Biochemist: A cysteine, the first of a pair spaced two residues apart, marks this site on a thioredoxin family protein from Gudongella. Our binder is an 84-residue minibinder.

The target sequence: MEESRIFWIKDQTELDEFSARGRFILYFSSKGCNVCHSVFPKLIQLLKDHPIDIGRIDVDDSKKLAGQSLIFSIPTIIIFDEGREIHRESRFIDFLGLERLFSIMFQ

The starting binder: MRRLSRRQAIAFIADIIETYFEAVSSRMPPSEKKEIARAIKRFRKTGNFRALFRVVERIEKAVDKDFREEDYNVDYIERLLRRR

Predicted structure:
Amino acid sequence: MEESRIFWIKDQTELDEFSARGRFILYFSSKGCNVCHSVFPKLIQLLKDHPIDIGRIDVDDSKKLAGQSLIFSIPTIIIFDEGREIHRESRFIDFLGLERLFSIMFQ
Amino acid sequence: MRRLSRRQAIAFIADIIETYFEAVSSRMPPSEKKEIARAIKRFRKTGNFRALFRVVERIEKAVDKDFREEDYNVDYIERLLRRR
Repeated sequence: MEESRIFWIKDQTELDEFSARGRFILYFSSKGCNVCHSVFPKLIQLLKDHPIDIGRIDVDDSKKLAGQSLIFSIPTIIIFDEGREIHRESRFIDFLGLERLFSIMFQ
Repeated sequence: MRRLSRRQAIAFIADIIETYFEAVSSRMPPSEKKEIARAIKRFRKTGNFRALFRVVERIEKAVDKDFREEDYNVDYIERLLRRR
């Protein structure tokens, strides 16, 4: 995946602007989260050939966004289609399930 | 934009946690599966997120070698549920 498809989101204004895409992924993490650091490269690899942008949110820098998104643990992956949340997973990511979901989304 | 009522937020959080534990159920003893199911059921009725998280935390410590308390945002979620 090209780095040009990864965007940092810091507040509600930026999230609203990013959400205009209609189809996108949000990735909630923190700098100190080792699981988050190991999961993100796997997500990128899974999406390498798919035309979708990823919005990254640091839960320590953006506590209000994390709370409003009901993030209880990190990492959390939230997938949006047509402006609607269609799927989320936290902590123990089912990459096989995600692969199947993405194949359906991008068919 | 999330403009959920308290009951809707409770149901949403319960569904997320339930789905999460279904995904890791093969790694859990039967007693832990039953315990978390009961805790989620109680949370759906009471909205007491801290009580639910105590069970979640105990099970996570047993099954997740990378467990870190800092990776869980209990206080913020609890405050949001109290304000509704």

How literally should I take your answers?

Structural biologist: The structures and the effects on binding are all a model's estimates, presumably sensible but not measured. Each step mutates the binder, and I compare it with the current lead, the best design so far.

Biochemist: The first step is F12Y/Y72I, in helix 1 and a loop. Is binding gained or reduced?

Structural biologist: The starting binder has no reliable placement, so neither old residue has a known partner. Predicted binding is reduced. The variant cannot be placed reliably either, which leaves no contacts to explain the difference. We keep the starting design.

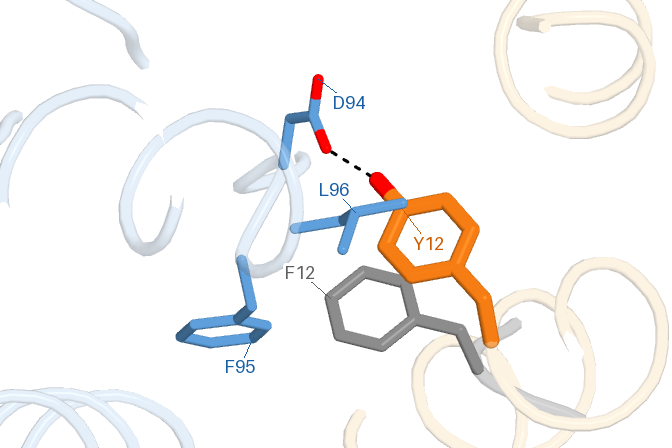
F12Y near target D94, F95 and L96, with the old side chain gray, the new one orange and target residues blue. Throughout, dashed lines are the polar contacts of just the one model drawn; the text goes by what most predictions agree on, which may be fewer bonds.

Biochemist: Next is I16Q/N73Q, again in helix 1 and a loop, with no known contacts. My colleague thinks it binds more poorly. Is that true?

Structural biologist: No, it is predicted to bind far more strongly, and it becomes the current lead. A defined complex appears. Binder Q16 rests against target R88, while binder Q73 lies against target V59, I71 and F72 and forms a backbone-to-backbone hydrogen bond with that phenylalanine. Glutamine's extra length over asparagine may help seat the loop, but the two mutations share the credit.

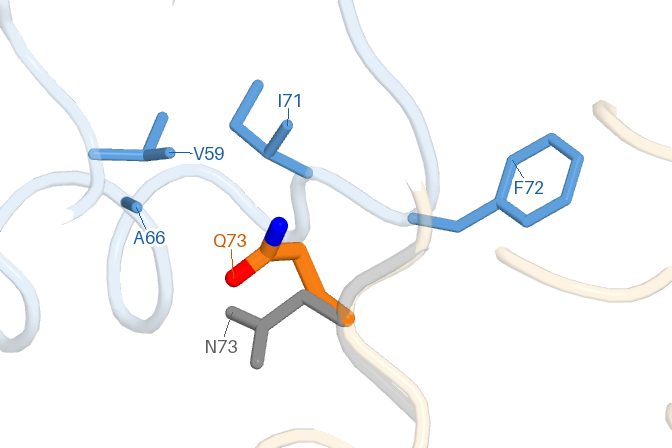
N73Q beside target V59, A66, I71 and F72.

Biochemist: Binder F67, in a loop, only grazes target R91. Does F67S weaken the interaction?

Structural biologist: Yes, the predicted interaction is far weaker, and the model no longer settles on a complex. So faint a contact does not explain that. The ring may support the binder's own loop, which a small polar serine could not do. F67 stays.

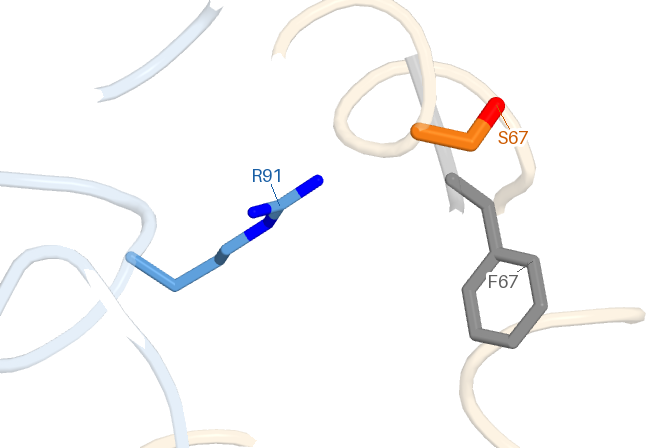
F67S with target R91.

Biochemist: Binder Y20, in helix 1, leans on target R91 and F92. Say whether Y20L raises binding.

Structural biologist: It does in the prediction, and we carry it forward. Leucine keeps both partners and adds target F72, while binder E60 now meets target F92. A compact hydrocarbon probably fits between the two phenylalanines better than tyrosine, with its long ring and polar hydroxyl.

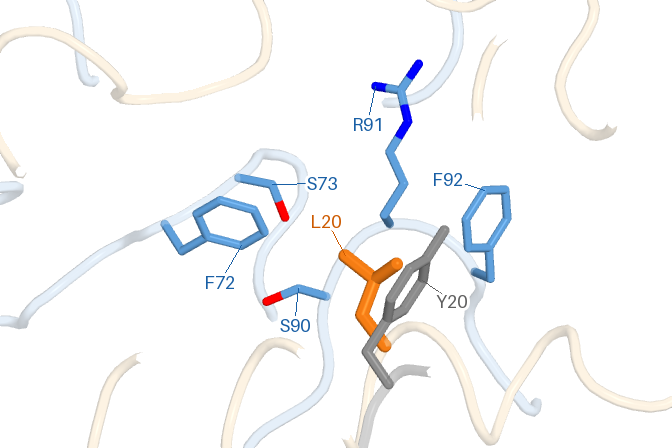
Y20L among target F72, S73, S90, R91 and F92.

Biochemist: One helical turn along, binder V24 touches target F92. Does V24L strengthen binding?

Structural biologist: No, computed binding stays about the same. Leucine touches the same ring. Elsewhere, binder E60 forms a salt bridge with target R91 and binder I77 reaches target F72, without a net benefit. Either aliphatic side chain seems adequate, and the current lead keeps valine.

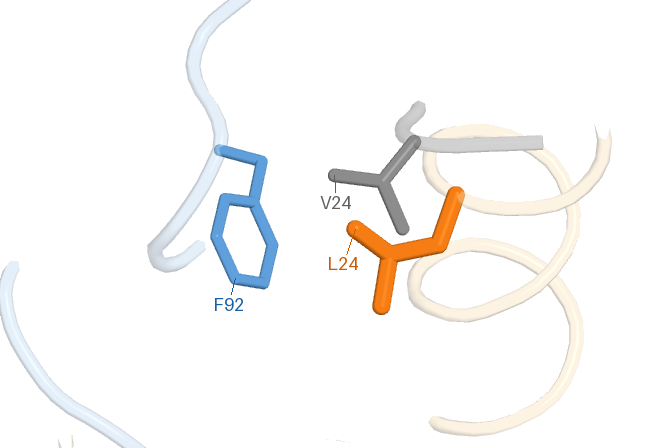
V24L next to target F92.

Biochemist: Binder D64, in a loop, makes a salt bridge with target R91 and contacts target F92. Binder Y76, in helix 4, covers target G67. Is binding gained or reduced with D64Q/Y76L?

Structural biologist: Greatly reduced, by the model's estimate, and no dependable complex remains. Neutral glutamine cannot replace aspartate's charge attraction to arginine. That is a plausible cause, but the tyrosine changes too, so I cannot assign the loss. Neither mutation is kept.

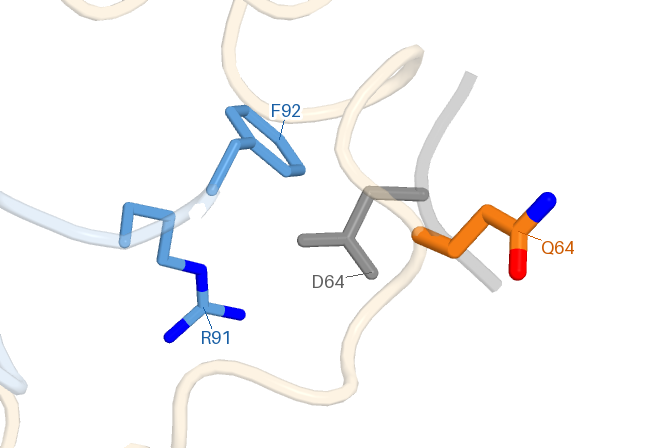
D64Q with target R91 and F92.

Biochemist: Binder D71, a loop residue, contacts target C33, I74 and R91. It has a salt bridge to the arginine and a backbone-to-backbone hydrogen bond with the isoleucine. Is my colleague right that D71G binds more poorly?

Structural biologist: Yes, predicted binding falls sharply, and the placement becomes uncertain. Glycine removes the charge and the side-chain packing, and its flexibility probably makes the backbone bond harder to hold. This single mutation shows how much the model relies on D71, which stays.

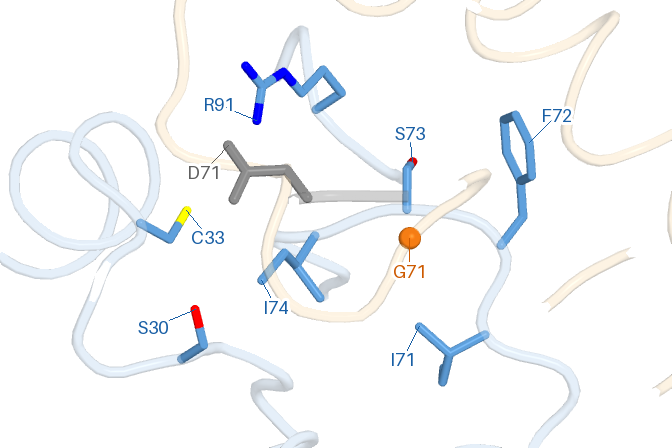
D71G near target S30, C33, I74 and R91.

Biochemist: Binder F21, in helix 1, has no lasting contact with the target. Does F21M weaken the interaction?

Structural biologist: No, the modelled interaction tightens, and M21 joins the current lead. Methionine has no consistent target partner either, so the contacts offer no explanation. Its flexible chain might ease packing within the binder.

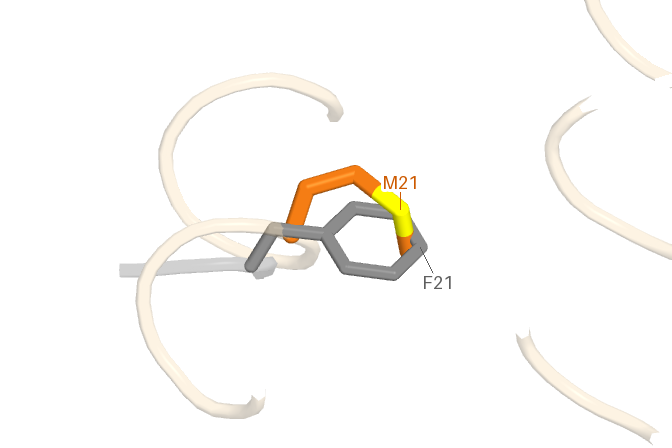
F21M, with no target residue near enough to be drawn.

Biochemist: Binder A23, in helix 1, touches target F92, and binder Y76 still covers target G67. Say whether A23K/Y76P raises binding.

Structural biologist: It does, as computed, and both mutations are kept. Binder K23 stays against target F92, hydrogen-bonds to its backbone and forms a salt bridge with target E89. Lysine suits such a spot, with a hydrocarbon stem for the ring and a positive tip for the acid. Binder Q16 also gains a hydrogen bond to the backbone of target L70.

P76 makes no regular target contact, though it could help by shaping the binder. Since the tyrosine is dispensable here, D64Q looks the likelier cause of the earlier D64Q/Y76L loss.

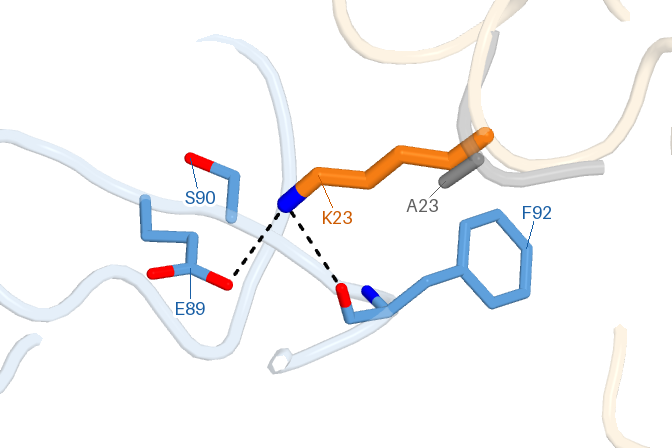
A23K beside target E89, S90 and F92.

Biochemist: Binder I17 in helix 1 and F53 in helix 3 both press against target F72. Does I17N/F53Y strengthen binding?

Structural biologist: No, expected binding gets much weaker, with no trustworthy complex. Both mutations bring polar groups to a nonpolar contact, and burying an amide or hydroxyl without a hydrogen-bond partner is costly. Either could be responsible, and both are dropped.

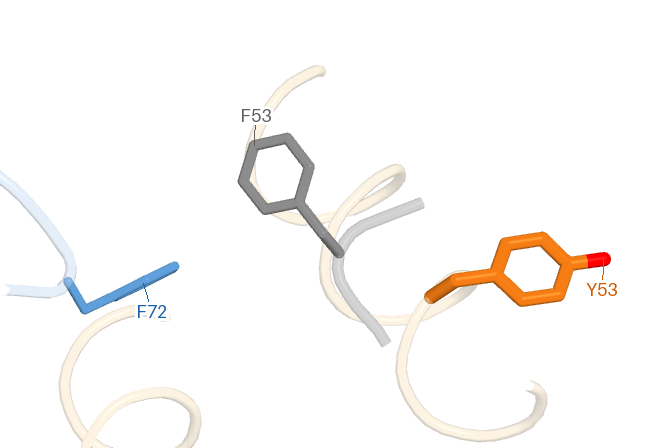
F53Y with target F72.

Biochemist: Binder L20 lies against target F72, R91 and F92, and binder D71 holds target C33, I74 and R91. Is binding gained or reduced with L20R/D71W?

Structural biologist: Heavily reduced in the prediction, and the binder has no clear placement. Arginine would put a positive charge among the phenylalanines and near target R91, while tryptophan replaces that residue's acidic partner with a bulky ring. Either might be enough. The current lead stands.

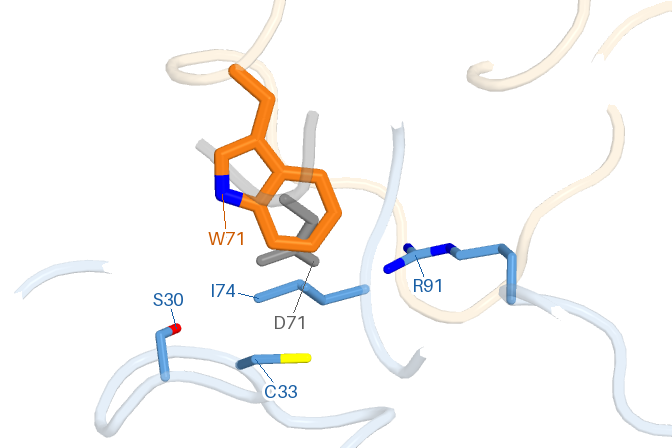
D71W near target S30, C33, I74 and R91.

Biochemist: Binder F12 sits on target L70 and R88, and binder D64 on target R91 and F92. My colleague expects F12L/D64S to bind more poorly. Does it?

Structural biologist: Yes, much more poorly in the model, so we leave it behind. Binder L12 keeps only target L70, and binder S64 has no stable target contact. The binder shifts, its Q16 meeting target F72 as its F49 loses that ring. The smaller side chains probably give up useful grip on both target arginines, though their effects are not separated.

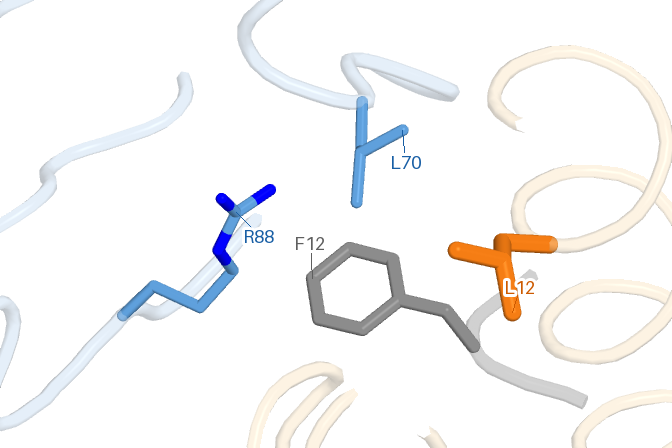
F12L beside target L70 and R88.

Biochemist: Binder D64 and D71 each form a salt bridge with target R91. Does D64H/D71N weaken the interaction?

Structural biologist: Yes, the predicted loss is large, and both aspartates stay. Binder H64 still touches target F92. Binder N71 keeps the backbone bond to target I74 and still touches target R91, but loses target C33. Both salt bridges are gone, and a new one from binder E60 does not make up for them. Binder F49 and F53 also leave target F72. Asparagine is nearly aspartate's shape, so I infer that negative charge matters at one or both positions.

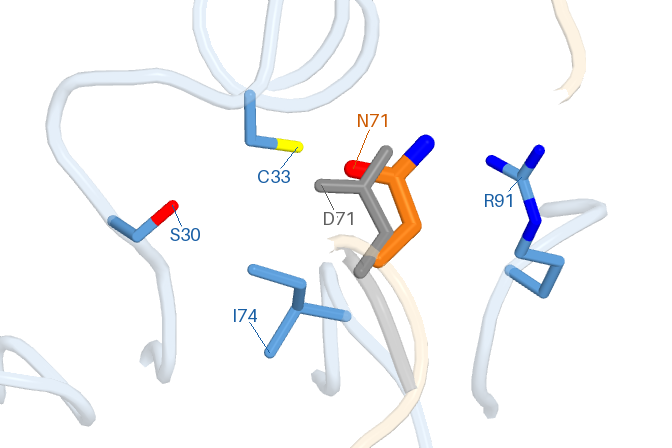
D71N among target S30, C33, I74 and R91.

Biochemist: Binder R3, in a loop, just brushes target Q68, and binder E60, in helix 3, touches target F92. Say whether R3S/E60W raises binding.

Structural biologist: It doesn't; it lowers computed binding, and we discard it. Binder S3 has no persistent target contact, and binder W60 still meets target F92, with no new partner. Tryptophan may be too bulky there, but the contacts don't settle which mutation is at fault.

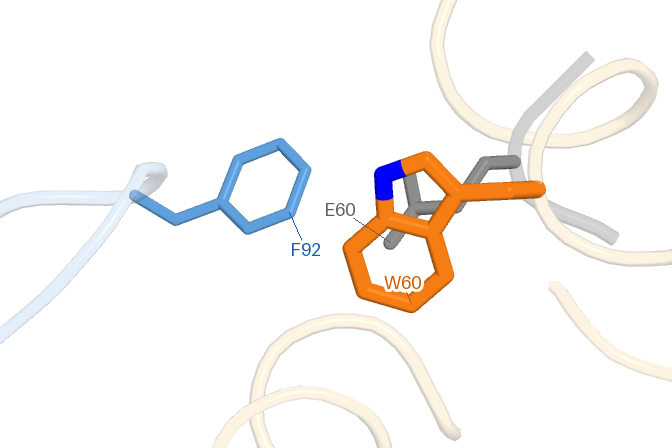
E60W next to target F92.

Biochemist: Binder E60 rests on target F92, and the binder's loop residue Y72 on target F72 and S73. Does E60L/Y72F strengthen binding?

Structural biologist: No, predicted binding is about level, so the current lead is unchanged. Binder L60 keeps target F92. The new binder phenylalanine keeps both partners and adds target R91, while binder I77 loses target F72. Neither the glutamate's charge nor the tyrosine's hydroxyl seems essential, unless opposing effects cancel.

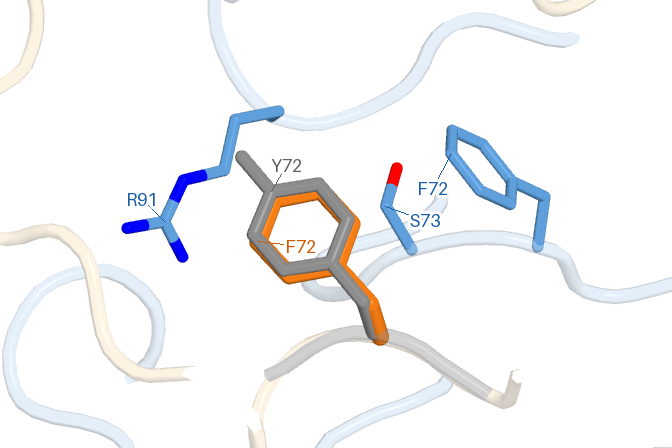
Y72F beside target F72, S73 and R91.

Biochemist: Binder D66, in a loop, contacts target V35 and hydrogen-bonds through its backbone to target R91. Binder I77, in helix 4, touches target F72. Is binding gained or reduced with D66E/I77M?

Structural biologist: Sharply reduced, according to the model, and neither is kept. Binder E66 preserves the aspartate's contacts, but binder M77 has no firm hold on the target, and binder Q73 loses target V59 and I71. That points tentatively to position 77, where branched isoleucine may brace the region better than flexible methionine.

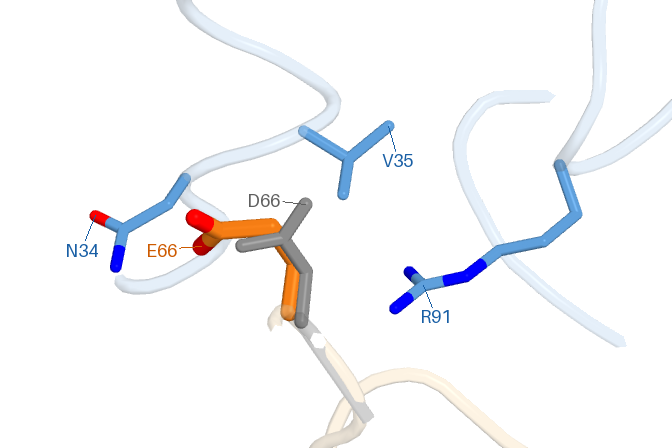
D66E near target N34, V35 and R91.

Biochemist: In helix 4, binder L80 touches target L70, while binder R83 has no regular target partner. Is my colleague right that L80S/R83E binds more poorly?

Structural biologist: No, it is predicted to bind more strongly and becomes the current lead. Binder S80 sits against target G67 and hydrogen-bonds to its backbone, and binder E83 hydrogen-bonds to target Q68. Binder A9, I13 and I77 now contact target L70. A small serine may let the helix settle closer while other nonpolar residues cover the leucine, though the glutamate may contribute too.

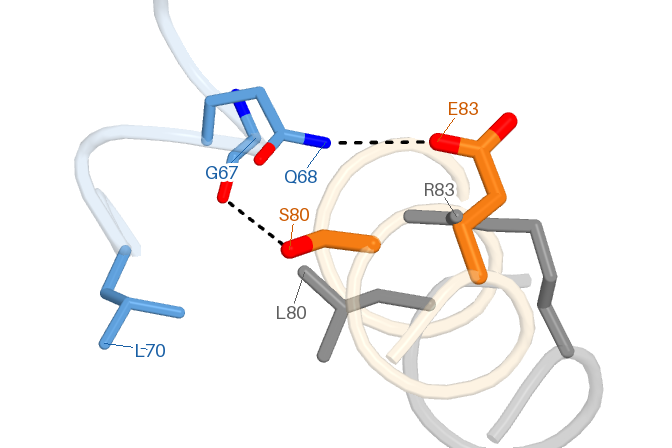
L80S/R83E with target G67, Q68 and L70.

Biochemist: Which design is best overall?

Structural biologist: That one, carrying I16Q/Y20L/F21M/A23K/N73Q/Y76P/L80S/R83E. Its predicted binding is far better than the starting binder's, and its interface is modelled with confidence.

The final binder: MRRLSRRQAIAFIADQIETLMEKVSSRMPPSEKKEIARAIKRFRKTGNFRALFRVVERIEKAVDKDFREEDYQVDPIERSLRER

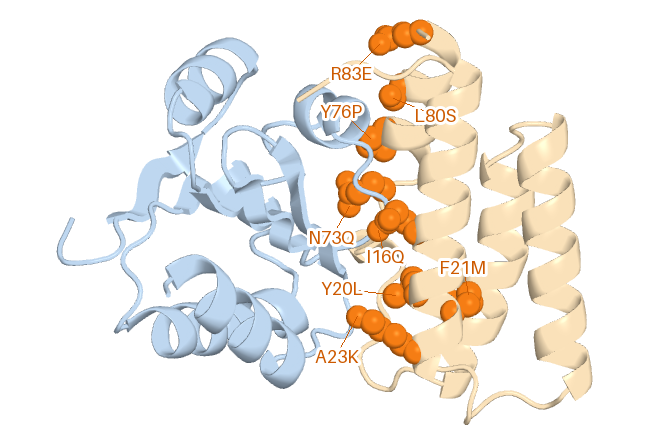
The final complex, with the target pale blue, the binder pale orange and side chains that differ from the start as orange spheres.

Biochemist: So what does this target want from a binder?

Structural biologist: The predictions favor nonpolar cover for target L70, F72 and F92. Binder F12, I13 and I77 cover the leucine, I17, L20 and I77 meet the first phenylalanine, and L20 and V24 meet the second. They also favor acids at binder positions 64 and 71 for target R91, with the firmest evidence for D71. The binder's loop adds backbone hydrogen bonds from D71 to target I74 and from Q73 to target F72.

Around that core, the favored design has binder K23 reaching target E89, and binder S80 and E83 bonding to target G67 and Q68, although these arrive in paired mutations. Binder F67 and M21 are preferred despite little or no target contact, while positions 24, 60 and 72 allow some latitude. The predictions argue against removing the loop's acids, shrinking F67, exchanging I77 for a more flexible chain, or placing polar groups at binder positions 17, 20 and 53.